# Side-chain replacements in a nanobody against an HCP-like protein from Rhizophagus

Target sequence: MDFDINEVKYWYQKSAEIDNKVALYKLGEIFELGNGVNQNEIKAFYFYKLAAEKGCANGKYKLAYYFLHGIIVDVDKKKAFNLYKEAVEEGHENAQKSLALLLEKGEDK

Starting nanobody (VHH): QVQLQESGGGLVQAGGSLRLSCAASGRTYSIDIMAWFRQTPGKEREFVAAINIYLGETLYADSVKGRLTISRGNAKNTVSLQMNVLKPDDTAVYYCAASRSVLSTEPDYWGQGTQVTVSS

This is the structural model for those sequences.
């Protein structure tokens, strides 16, 4: 009997079992810096994206930087702006500075 | 928002090999998982293989384990399916699929499909 969409669904759910947004953020830092592993911006981006999806303000701040500067992804200043804004709403101090700079330069387009 | 384009299908004799490719375009940063499904006439699409495009982790249906290999392609946001020791039962339309998040329970995007025909 062939497997169906339910097996794919299980695999997706297994990948989401990492439920600690702080741990996901720390994994992003580990791969970004190459701390104990080979440095890997692709994995860093992915773990920051997962952390941000779970509501980690540090994750949103880092992910915004990747979109702002086109690291691993094409530049998307609108997405970067929205991510910085979300991080600011959670009290992220450096995101406040980054958001202010974007607004001052009119780069939120 | 995301478009998927398959290539590499065709006619091959039993025991032969094919390599399918799928390229994603558009807002591809939103895709975590790319996958292959297949469908024969009168049946539902069945899962073949999936890969997390950031981590490289793979999953296979039991029916294709050891014969078919999914991998990330050389080009950004491209995956391939290496199909070896092909059997007539592998004849199907092969669809590329993608999911926007690891939290998704179903594919969000589908390609047009590419025909694979395995003759005796």
């Amino acid at each position: 009997m062939d497997f169906d969409i339910n097996e794919v669904k299980y695999w997706y759910q297994k990948s989401a079992e990492i439920d600690n947004k702080v741990a996901l953020y720390k994994l992003g830092e580990i791969f970004e810096l190459g701390n104990g592993v080979n440095q890997n911006e692709i994995k860093a981006f992915y773990f920051y994206k997962l952390a941000a999806e779970k509501g980690c303000a540090n994750g949103k701040y880092k992910l915004a930087y990747y979109f702002l500067h086109g690291i691993i992804v094409d530049v998307d200043k609108k997405k970067a702006f929205n991510l910085y804004k979300e991080a600011v709403e959670e009290g992220h101090e450096n995101a406040q500075k980054s958001l202010a700079l974007l607004l001052e330069k009119g780069e939120d387009k | 928002q995301v478009q998927l384009q398959e290539s590499g299908g065709g006619l091959v004799q039993a025991g032969g090999s094919l390599r399918l490719s799928c390229a994603a375009s558009g807002r591809t940063y939103s895709i975590d998982i790319m996958a292959w499904f297949r469908q024969t006439p009168g049946k539902e699409r069945e899962f073949v293989a999936a890969i997390n495009i950031y981590l490289g982790e793979t999953l296979y249906a039991d029916s294709v384990k050891g014969r078919l290999t999914i991998s990330r392609g050389n080009a950004k946001n491209t995956v391939s399916l290496q199909m070896n020791v092909l059997k007539p039962d592998d004849t199907a339309v092969y669809y590329c699929a993608a999911s926007r998040s690891v939290l998704s329970t179903e594919p969000d995007y589908w390609g047009q499909g590419t025909q694979v025909t395995v003759s005796s």

The site was a largely helical surface of the target, where aromatic residues such as Trp11, Phe45, Tyr46 and Phe67 lay among lysines. In the starting design, the binder's CDR1 reached the target's Tyr46, Lys49, Phe67 and Lys79, CDR2 covered Trp11 and much of the stretch from Ile42 to Lys49, and CDR3 met Lys9 and Tyr12. Numbering is sequential along each chain and follows no antibody scheme.

All structures and outcomes were computed, by comparing predicted interfaces, and none was measured. Each variant was built on the running best and judged against it. Replacements always refer to the binder.

## Asn52→Val and Leu103→Ala

Combining Asn52→Val in CDR2 with Leu103→Ala in CDR3 was predicted to impair binding. Asn52 had rested against the target's Trp11 and hydrogen-bonded to its Tyr46, whereas Leu103 only grazed target Ala16. Valine cannot make that side-chain bond, a plausible cost, although the variant could not be placed reliably enough to show it.

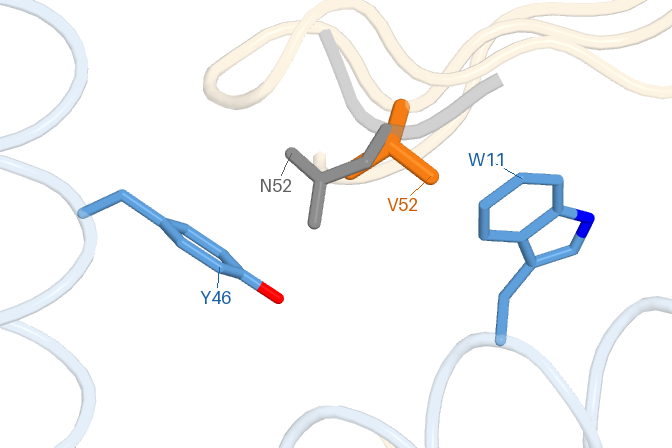
Asn52→Val beside target Trp11 and Tyr46, with the old side chain in gray, the new one in orange and target residues in blue. These views use one predicted model apiece and draw its polar contacts as dashes; the discussion ignores those that don't recur across predictions.

## Asp32→Ala and Tyr54→Phe

Asp32→Ala in CDR1 and Tyr54→Phe in CDR2 were together computed to be unfavorable. Asp32 had lain against target Tyr46 and formed a salt bridge with Lys49, while Tyr54 sat among the target's Ile42, Phe45, Tyr46 and Lys49. No dependable complex emerged. Both replacements removed polar groups near the lysine, and either might have been responsible.

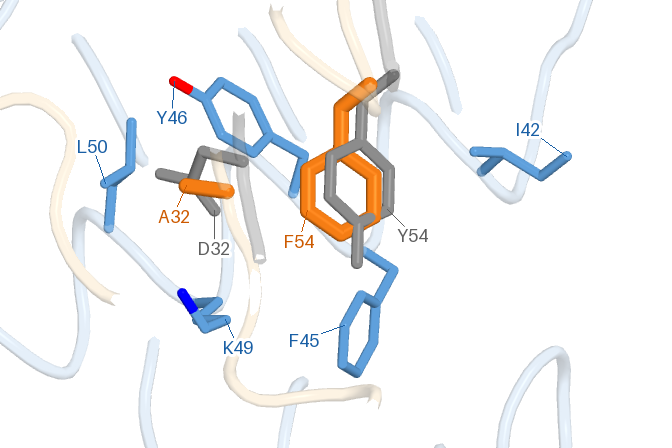
Asp32→Ala and Tyr54→Phe with target Ile42, Phe45, Tyr46, Lys49 and Leu50.

## Tyr29→Trp and Thr105→Arg

The variant with Tyr29→Trp in CDR1 and Thr105→Arg in CDR3 came out ahead in the prediction and became the running best. Tryptophan kept the tyrosine's contacts with target Phe67 and Lys79, and its larger ring may have covered the phenyl group and the lysine's hydrocarbon stem more fully. Arg105 gave up the threonine's contact with target Lys9 and merely brushed Val8 and Tyr12. The two contributions were not separated.

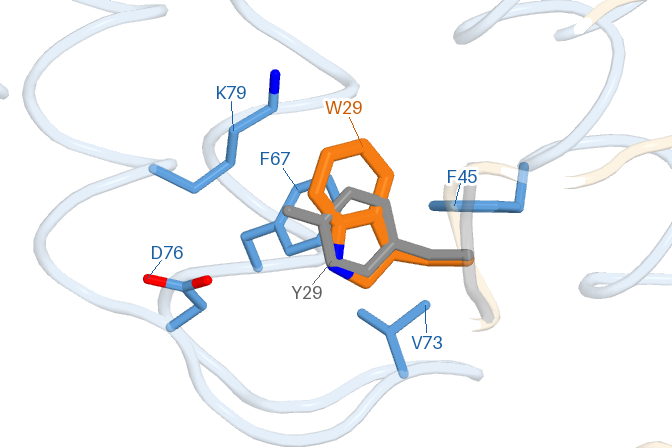
Tyr29→Trp with target Phe45, Phe67, Val73, Asp76 and Lys79.

## Ser101→Leu and Val102→Ser

Two CDR3 replacements, Ser101→Leu and Val102→Ser, left predicted binding about the same and were not kept. Leu101 reached target Trp11 and Ser15, where serine had made no lasting contact. Ser102 lost the valine's contact with Ser15 and only skimmed target Glu53, so gain and loss may have canceled. A salt bridge also appeared between framework Lys76 and target Asp74.

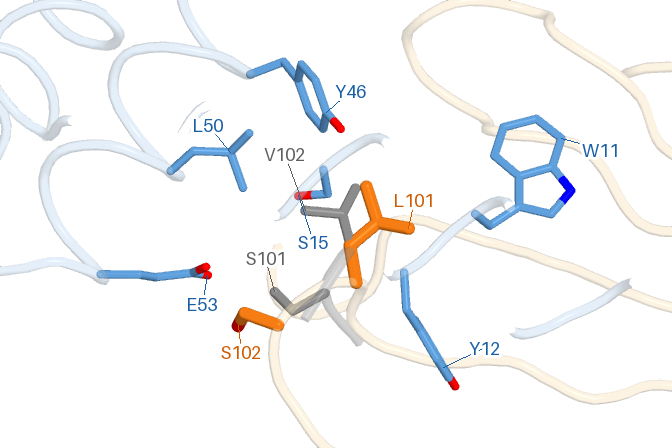
Ser101→Leu and Val102→Ser with target Trp11, Tyr12, Ser15, Tyr46, Leu50 and Glu53.

## Asn52→Arg and Tyr54→Phe

With Asn52→Arg and Tyr54→Phe, both in CDR2, the nanobody was far less likely to bind, by the model. Asn52 had been hydrogen-bonded to target Tyr46, and Tyr54 had lain against Phe45, Tyr46 and Lys49. The variant's position was uncertain. A long, charged arginine may fit poorly where a short amide served, but the missing tyrosine hydroxyl could also have contributed.

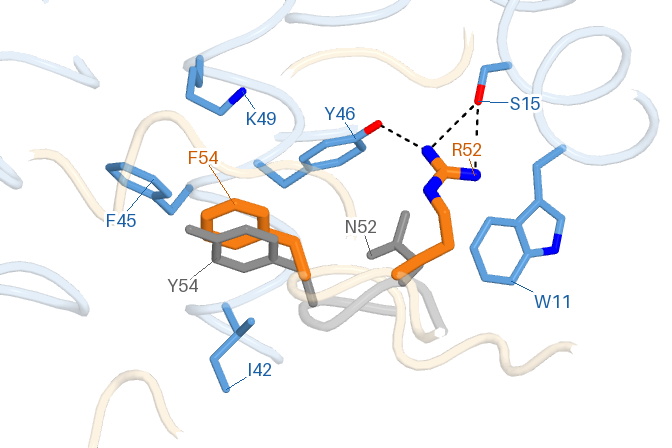
Asn52→Arg and Tyr54→Phe with target Trp11, Ser15, Ile42, Phe45, Tyr46 and Lys49.

## Asp32→Glu and Arg105→Phe

Asp32→Glu in CDR1, paired with Arg105→Phe in CDR3, was computed to be strongly unfavorable. Asp32 had touched target Tyr46 and paired with Lys49, while lying near the like-charged Glu53. Glutamate preserved the charge but added a methylene, perhaps too much length for this spot. Arg105 had made only glancing contacts, though without a trustworthy structure its replacement could not be excluded as a cause.

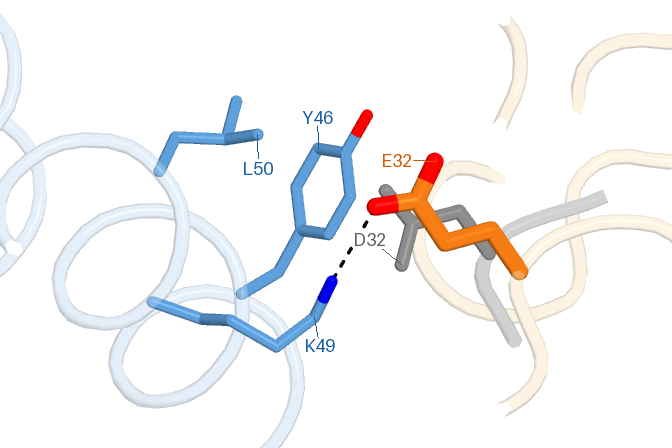
Asp32→Glu with target Tyr46, Lys49 and Leu50.

## Arg27→Gln and Leu59→Met

Arg27→Gln in CDR1 and Leu59→Met in CDR2 were computed to be roughly neutral, and the running best stood. Neither residue at position 27 engaged the target consistently. Leu59 had no persistent contact in the running best, while the flexible methionine reached target Glu7 and Trp11 without evident benefit.

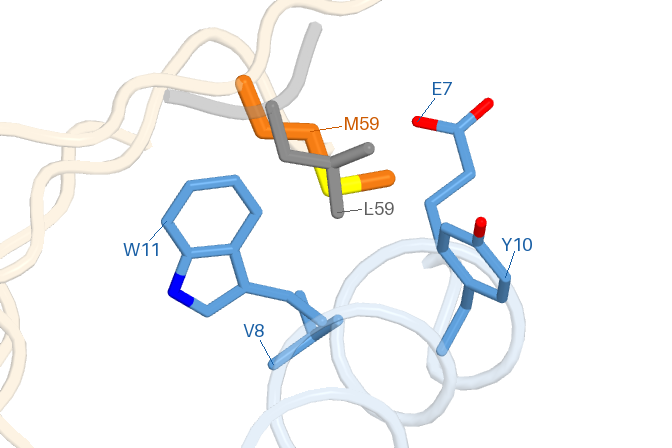
Leu59→Met with target Glu7, Val8, Tyr10 and Trp11.

## Leu59→Phe and Pro107→Asp

The prediction came out about level for Leu59→Phe in CDR2 with Pro107→Asp in CDR3, and neither was retained. Phe59 settled against target Val8, Trp11 and Tyr12, while position 107 stayed disengaged. The binder shifted, bringing its Glu57 against target Tyr12 and its Ser99 against Ile5, and the Val102 backbone hydrogen-bonded to target Gln13. Again, added contact near the target's amino terminus brought no net gain.

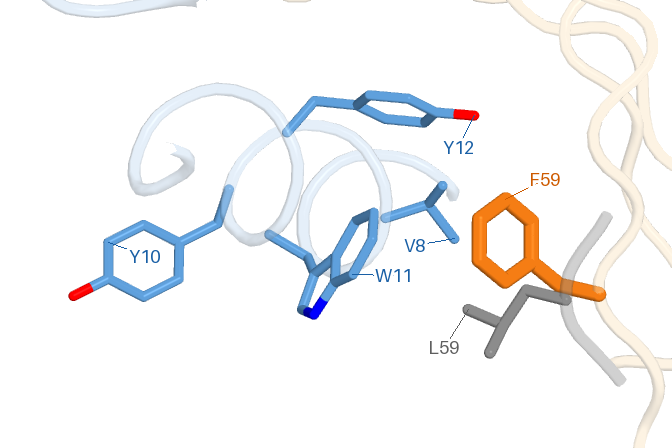
Leu59→Phe with target Val8, Tyr10, Trp11 and Tyr12.

## Trp29→Met and Asp32→Gly

Trp29→Met and Asp32→Gly, both in CDR1, were predicted to impair binding severely. The variant lacked the ring that had met target Phe67 and Lys79 and the carboxylate that had paired with Lys49, and it found no convincing placement. Glycine may also have loosened the loop.

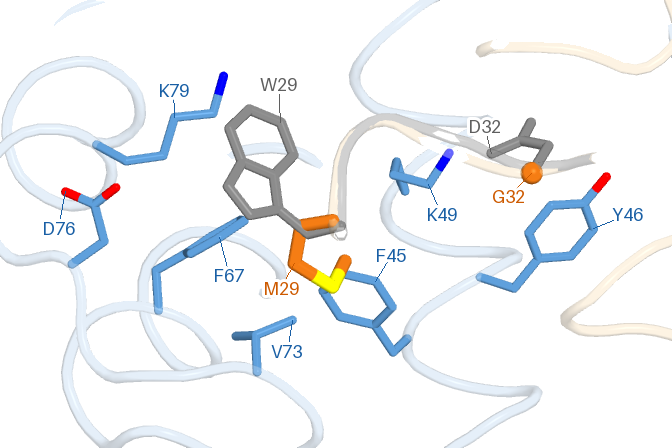
Trp29→Met and Asp32→Gly, laid onto the earlier design's pose, with target Phe45, Tyr46, Lys49, Phe67, Val73, Asp76 and Lys79.

## Asp32→Ser and Tyr54→Phe

Asp32→Ser in CDR1 with Tyr54→Phe in CDR2 came out behind in the prediction. Serine hydrogen-bonded to target Lys49 in place of the salt bridge but no longer rested on Tyr46. Phe54 kept the tyrosine's contacts with target Phe45, Tyr46 and Lys49 and added Ile42, and the binder's Leu59 reached target Val8. Since the ring remained seated, the cost may have come from the smaller residue at 32, the absent hydroxyl at 54, or both.

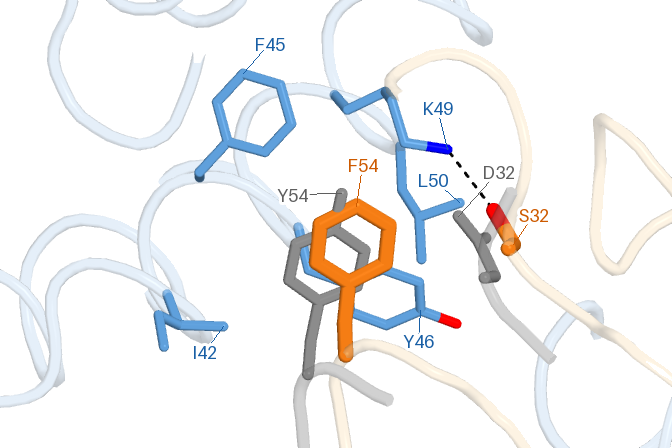
Asp32→Ser and Tyr54→Phe with target Ile42, Phe45, Tyr46, Lys49 and Leu50.

## Tyr54→Ala and Leu55→Tyr

By the model, the adjacent CDR2 replacements Tyr54→Ala and Leu55→Tyr made binding much less likely. The original pair had flanked target Tyr46, with Tyr54 also meeting Phe45 and Lys49, and Leu55 meeting Lys43 and Phe47. No reliable arrangement was found for the variant. Alanine presumably left a gap that a bulkier neighbor could not fill.

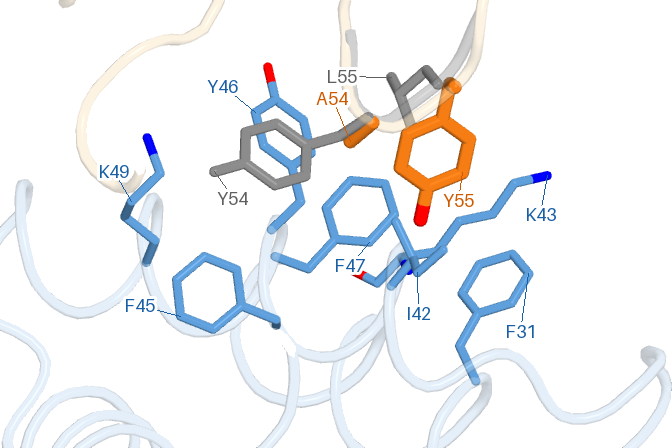
Tyr54→Ala and Leu55→Tyr, laid onto the earlier design's pose, with target Phe31, Ile42, Lys43, Phe45, Tyr46, Phe47 and Lys49.

## Asp32→Ile and Pro107→Phe

The variant carrying Asp32→Ile in CDR1 and Pro107→Phe in CDR3 fell far behind in the prediction, and its placement was unresolved. Branched, nonpolar isoleucine offered target Lys49 no substitute for the salt bridge. Pro107 had made no sustained contact, although exchanging it might have altered the shape of CDR3.

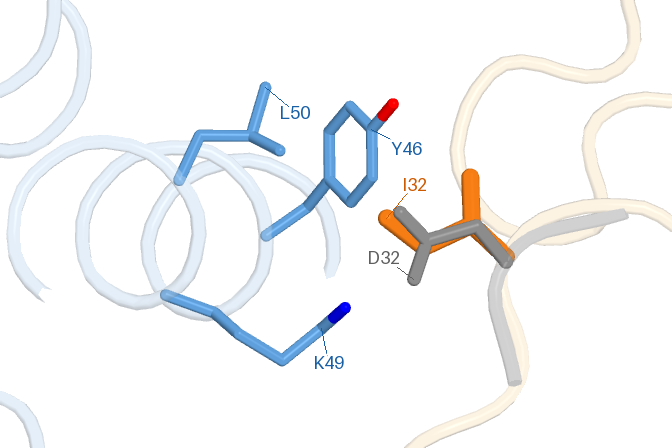
Asp32→Ile, laid onto the earlier design's pose, with target Tyr46, Lys49 and Leu50.

## Asp32→Asn and Leu59→His

Asp32→Asn in CDR1 and Leu59→His in CDR2 were predicted to improve binding, and both were carried forward. Asparagine stayed against target Tyr46 and exchanged the salt bridge to Lys49 for a hydrogen bond, with no negative charge left to oppose Glu53. As the binder shifted, its Tyr54 and the backbone of its Trp29 and Ile31 also hydrogen-bonded to that lysine.

A polar group of aspartate's size, rather than its charge, therefore seemed to be what suited position 32. His59, like the leucine, made no stable contact, but an indirect contribution remained possible.

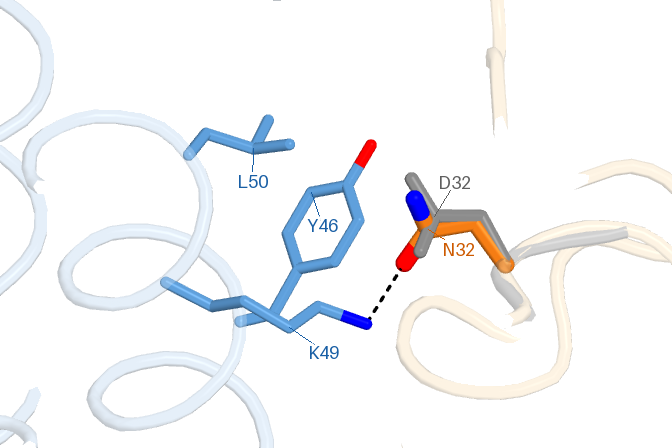
Asp32→Asn with target Tyr46, Lys49 and Leu50, the old binder laid onto the new pose.

## Tyr54→Glu and Leu103→Phe

A large unfavorable effect was computed for Tyr54→Glu in CDR2 together with Leu103→Phe in CDR3. Tyr54 had spanned target Ile42, Phe45, Tyr46 and Lys49 and hydrogen-bonded to the lysine, while Leu103 had no regular partner. The variant could not be positioned with confidence. Glutamate might attract the lysine, but it would be a poor substitute for a ring on this hydrophobic patch.

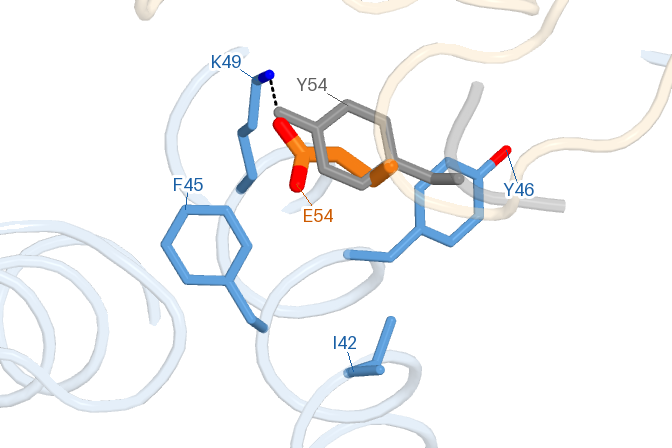
Tyr54→Glu with target Ile42, Phe45, Tyr46 and Lys49.

## Trp29→Tyr and Ile31→Leu

Trp29→Tyr and Ile31→Leu, both in CDR1, were predicted to impair binding. The backbone bonds from both positions to target Lys49 survived, and Tyr29 still met Phe67 and Lys79. The binder moved, however, so that its Tyr54 lost both packing and hydrogen bonding with Lys49, and its Val102 left target Tyr46. A new bond from framework Lys76 to the backbone of target Ile72 apparently did not compensate. The result was consistent with a preference for tryptophan at 29, without isolating it.

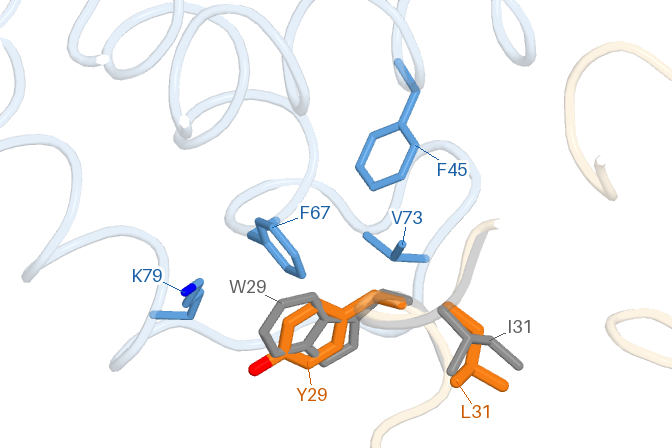
Trp29→Tyr and Ile31→Leu with target Phe45, Phe67, Val73 and Lys79, the old binder laid onto the new pose.

## Leu103→Ser and Ser104→Ala

The CDR3 pair Leu103→Ser and Ser104→Ala was computed to be favorable and entered the running best. Neither position held a steady contact before or after, and the binder's Val102 lost its contact with target Tyr46. The contacts did not explain the gain.

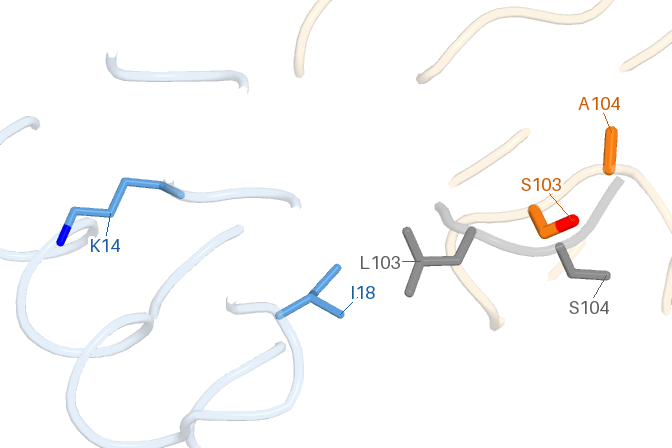
Leu103→Ser and Ser104→Ala with target Lys14 and Ile18.

## Leu55→Ser and Glu57→Val

Leu55→Ser and Glu57→Val in CDR2 left the nanobody far less likely to bind, by the model, with no well-defined complex. Leu55 had nestled among target Trp11, Lys43, Tyr46 and Phe47, whereas Glu57 had no consistent contact. Putting a small polar residue into that aromatic cluster was the likelier cause.

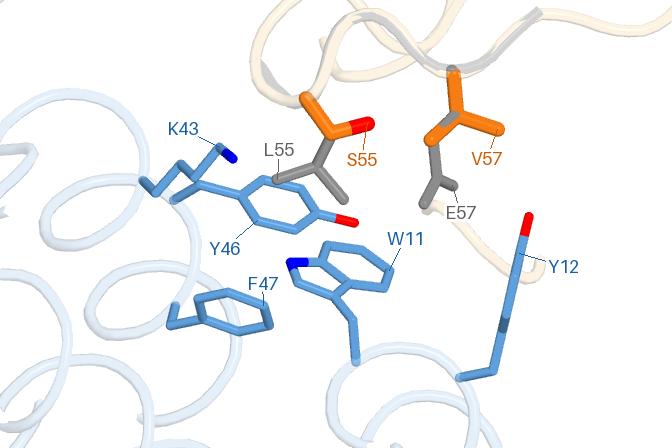
Leu55→Ser and Glu57→Val, laid onto the earlier design's pose, with target Trp11, Tyr12, Lys43, Tyr46 and Phe47.

## Ser30→Ala and Tyr54→Trp

Ser30→Ala in CDR1 with Tyr54→Trp in CDR2 came out behind in the prediction. Position 30 only grazed target Lys49 in either form. Trp54 kept contact with target Phe45 and Tyr46 but lost Ile42 and the hydrogen bond to Lys49, suggesting that a larger ring could not reproduce the tyrosine's fit.

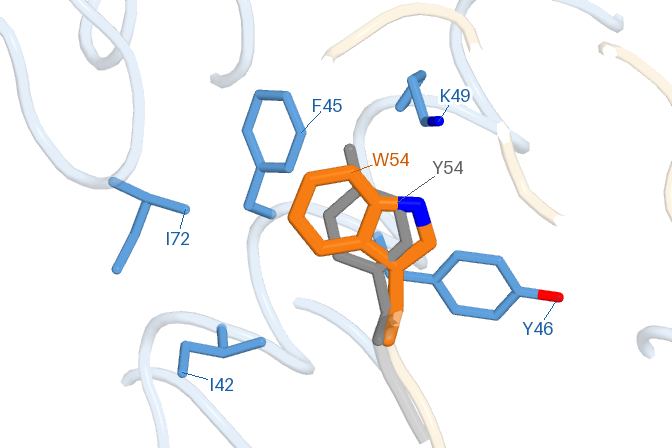
Tyr54→Trp with target Ile42, Phe45, Tyr46, Lys49 and Ile72.

## The best design and what the target favors

The best design carried Tyr29→Trp, Asp32→Asn, Leu59→His, Leu103→Ser, Ser104→Ala and Thr105→Arg. It came out far ahead of the start in the prediction, with a moderately confident interface.

Final sequence: QVQLQESGGGLVQAGGSLRLSCAASGRTWSINIMAWFRQTPGKEREFVAAINIYLGETHYADSVKGRLTISRGNAKNTVSLQMNVLKPDDTAVYYCAASRSVSAREPDYWGQGTQVTVSS

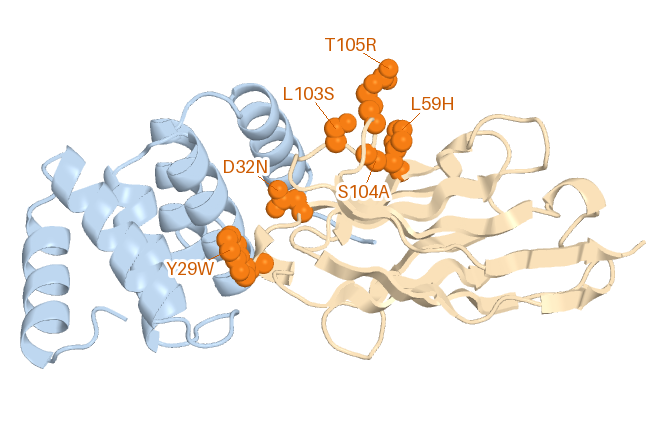
The whole final complex, with the target in pale blue, the binder in pale orange and side chains that differ from the start as orange spheres.

The predictions favored a binder organized around target Tyr46 and Lys49, although paired replacements left each individual preference an inference. In CDR1, they favored a large aromatic residue at 29, preferably tryptophan, against target Phe67 and Lys79. Position 32 was best served by asparagine, which lay on Tyr46 and joined the backbone of binder residues 29 and 31 in bonding to Lys49.

In CDR2, they favored Asn52 as a short hydrogen-bond partner for target Tyr46, and Tyr54 for a ring that covered Ile42, Phe45 and Tyr46 while also bonding to Lys49. Position 55 called for leucine's moderate hydrophobic bulk among target Trp11, Lys43, Tyr46 and Phe47. At the margins, the binder's Val102 met target Ile18 and Leu50, and its Lys76 paired with target Asp74.

The changes to avoid, on these predictions, were smaller, longer or nonpolar residues at 32, and replacement of Asn52, Tyr54 or Leu55, since every variant altering one of those three fell behind. Variants that added hydrophobic contact near target Trp11 from position 59 or 101 offered no predicted advantage.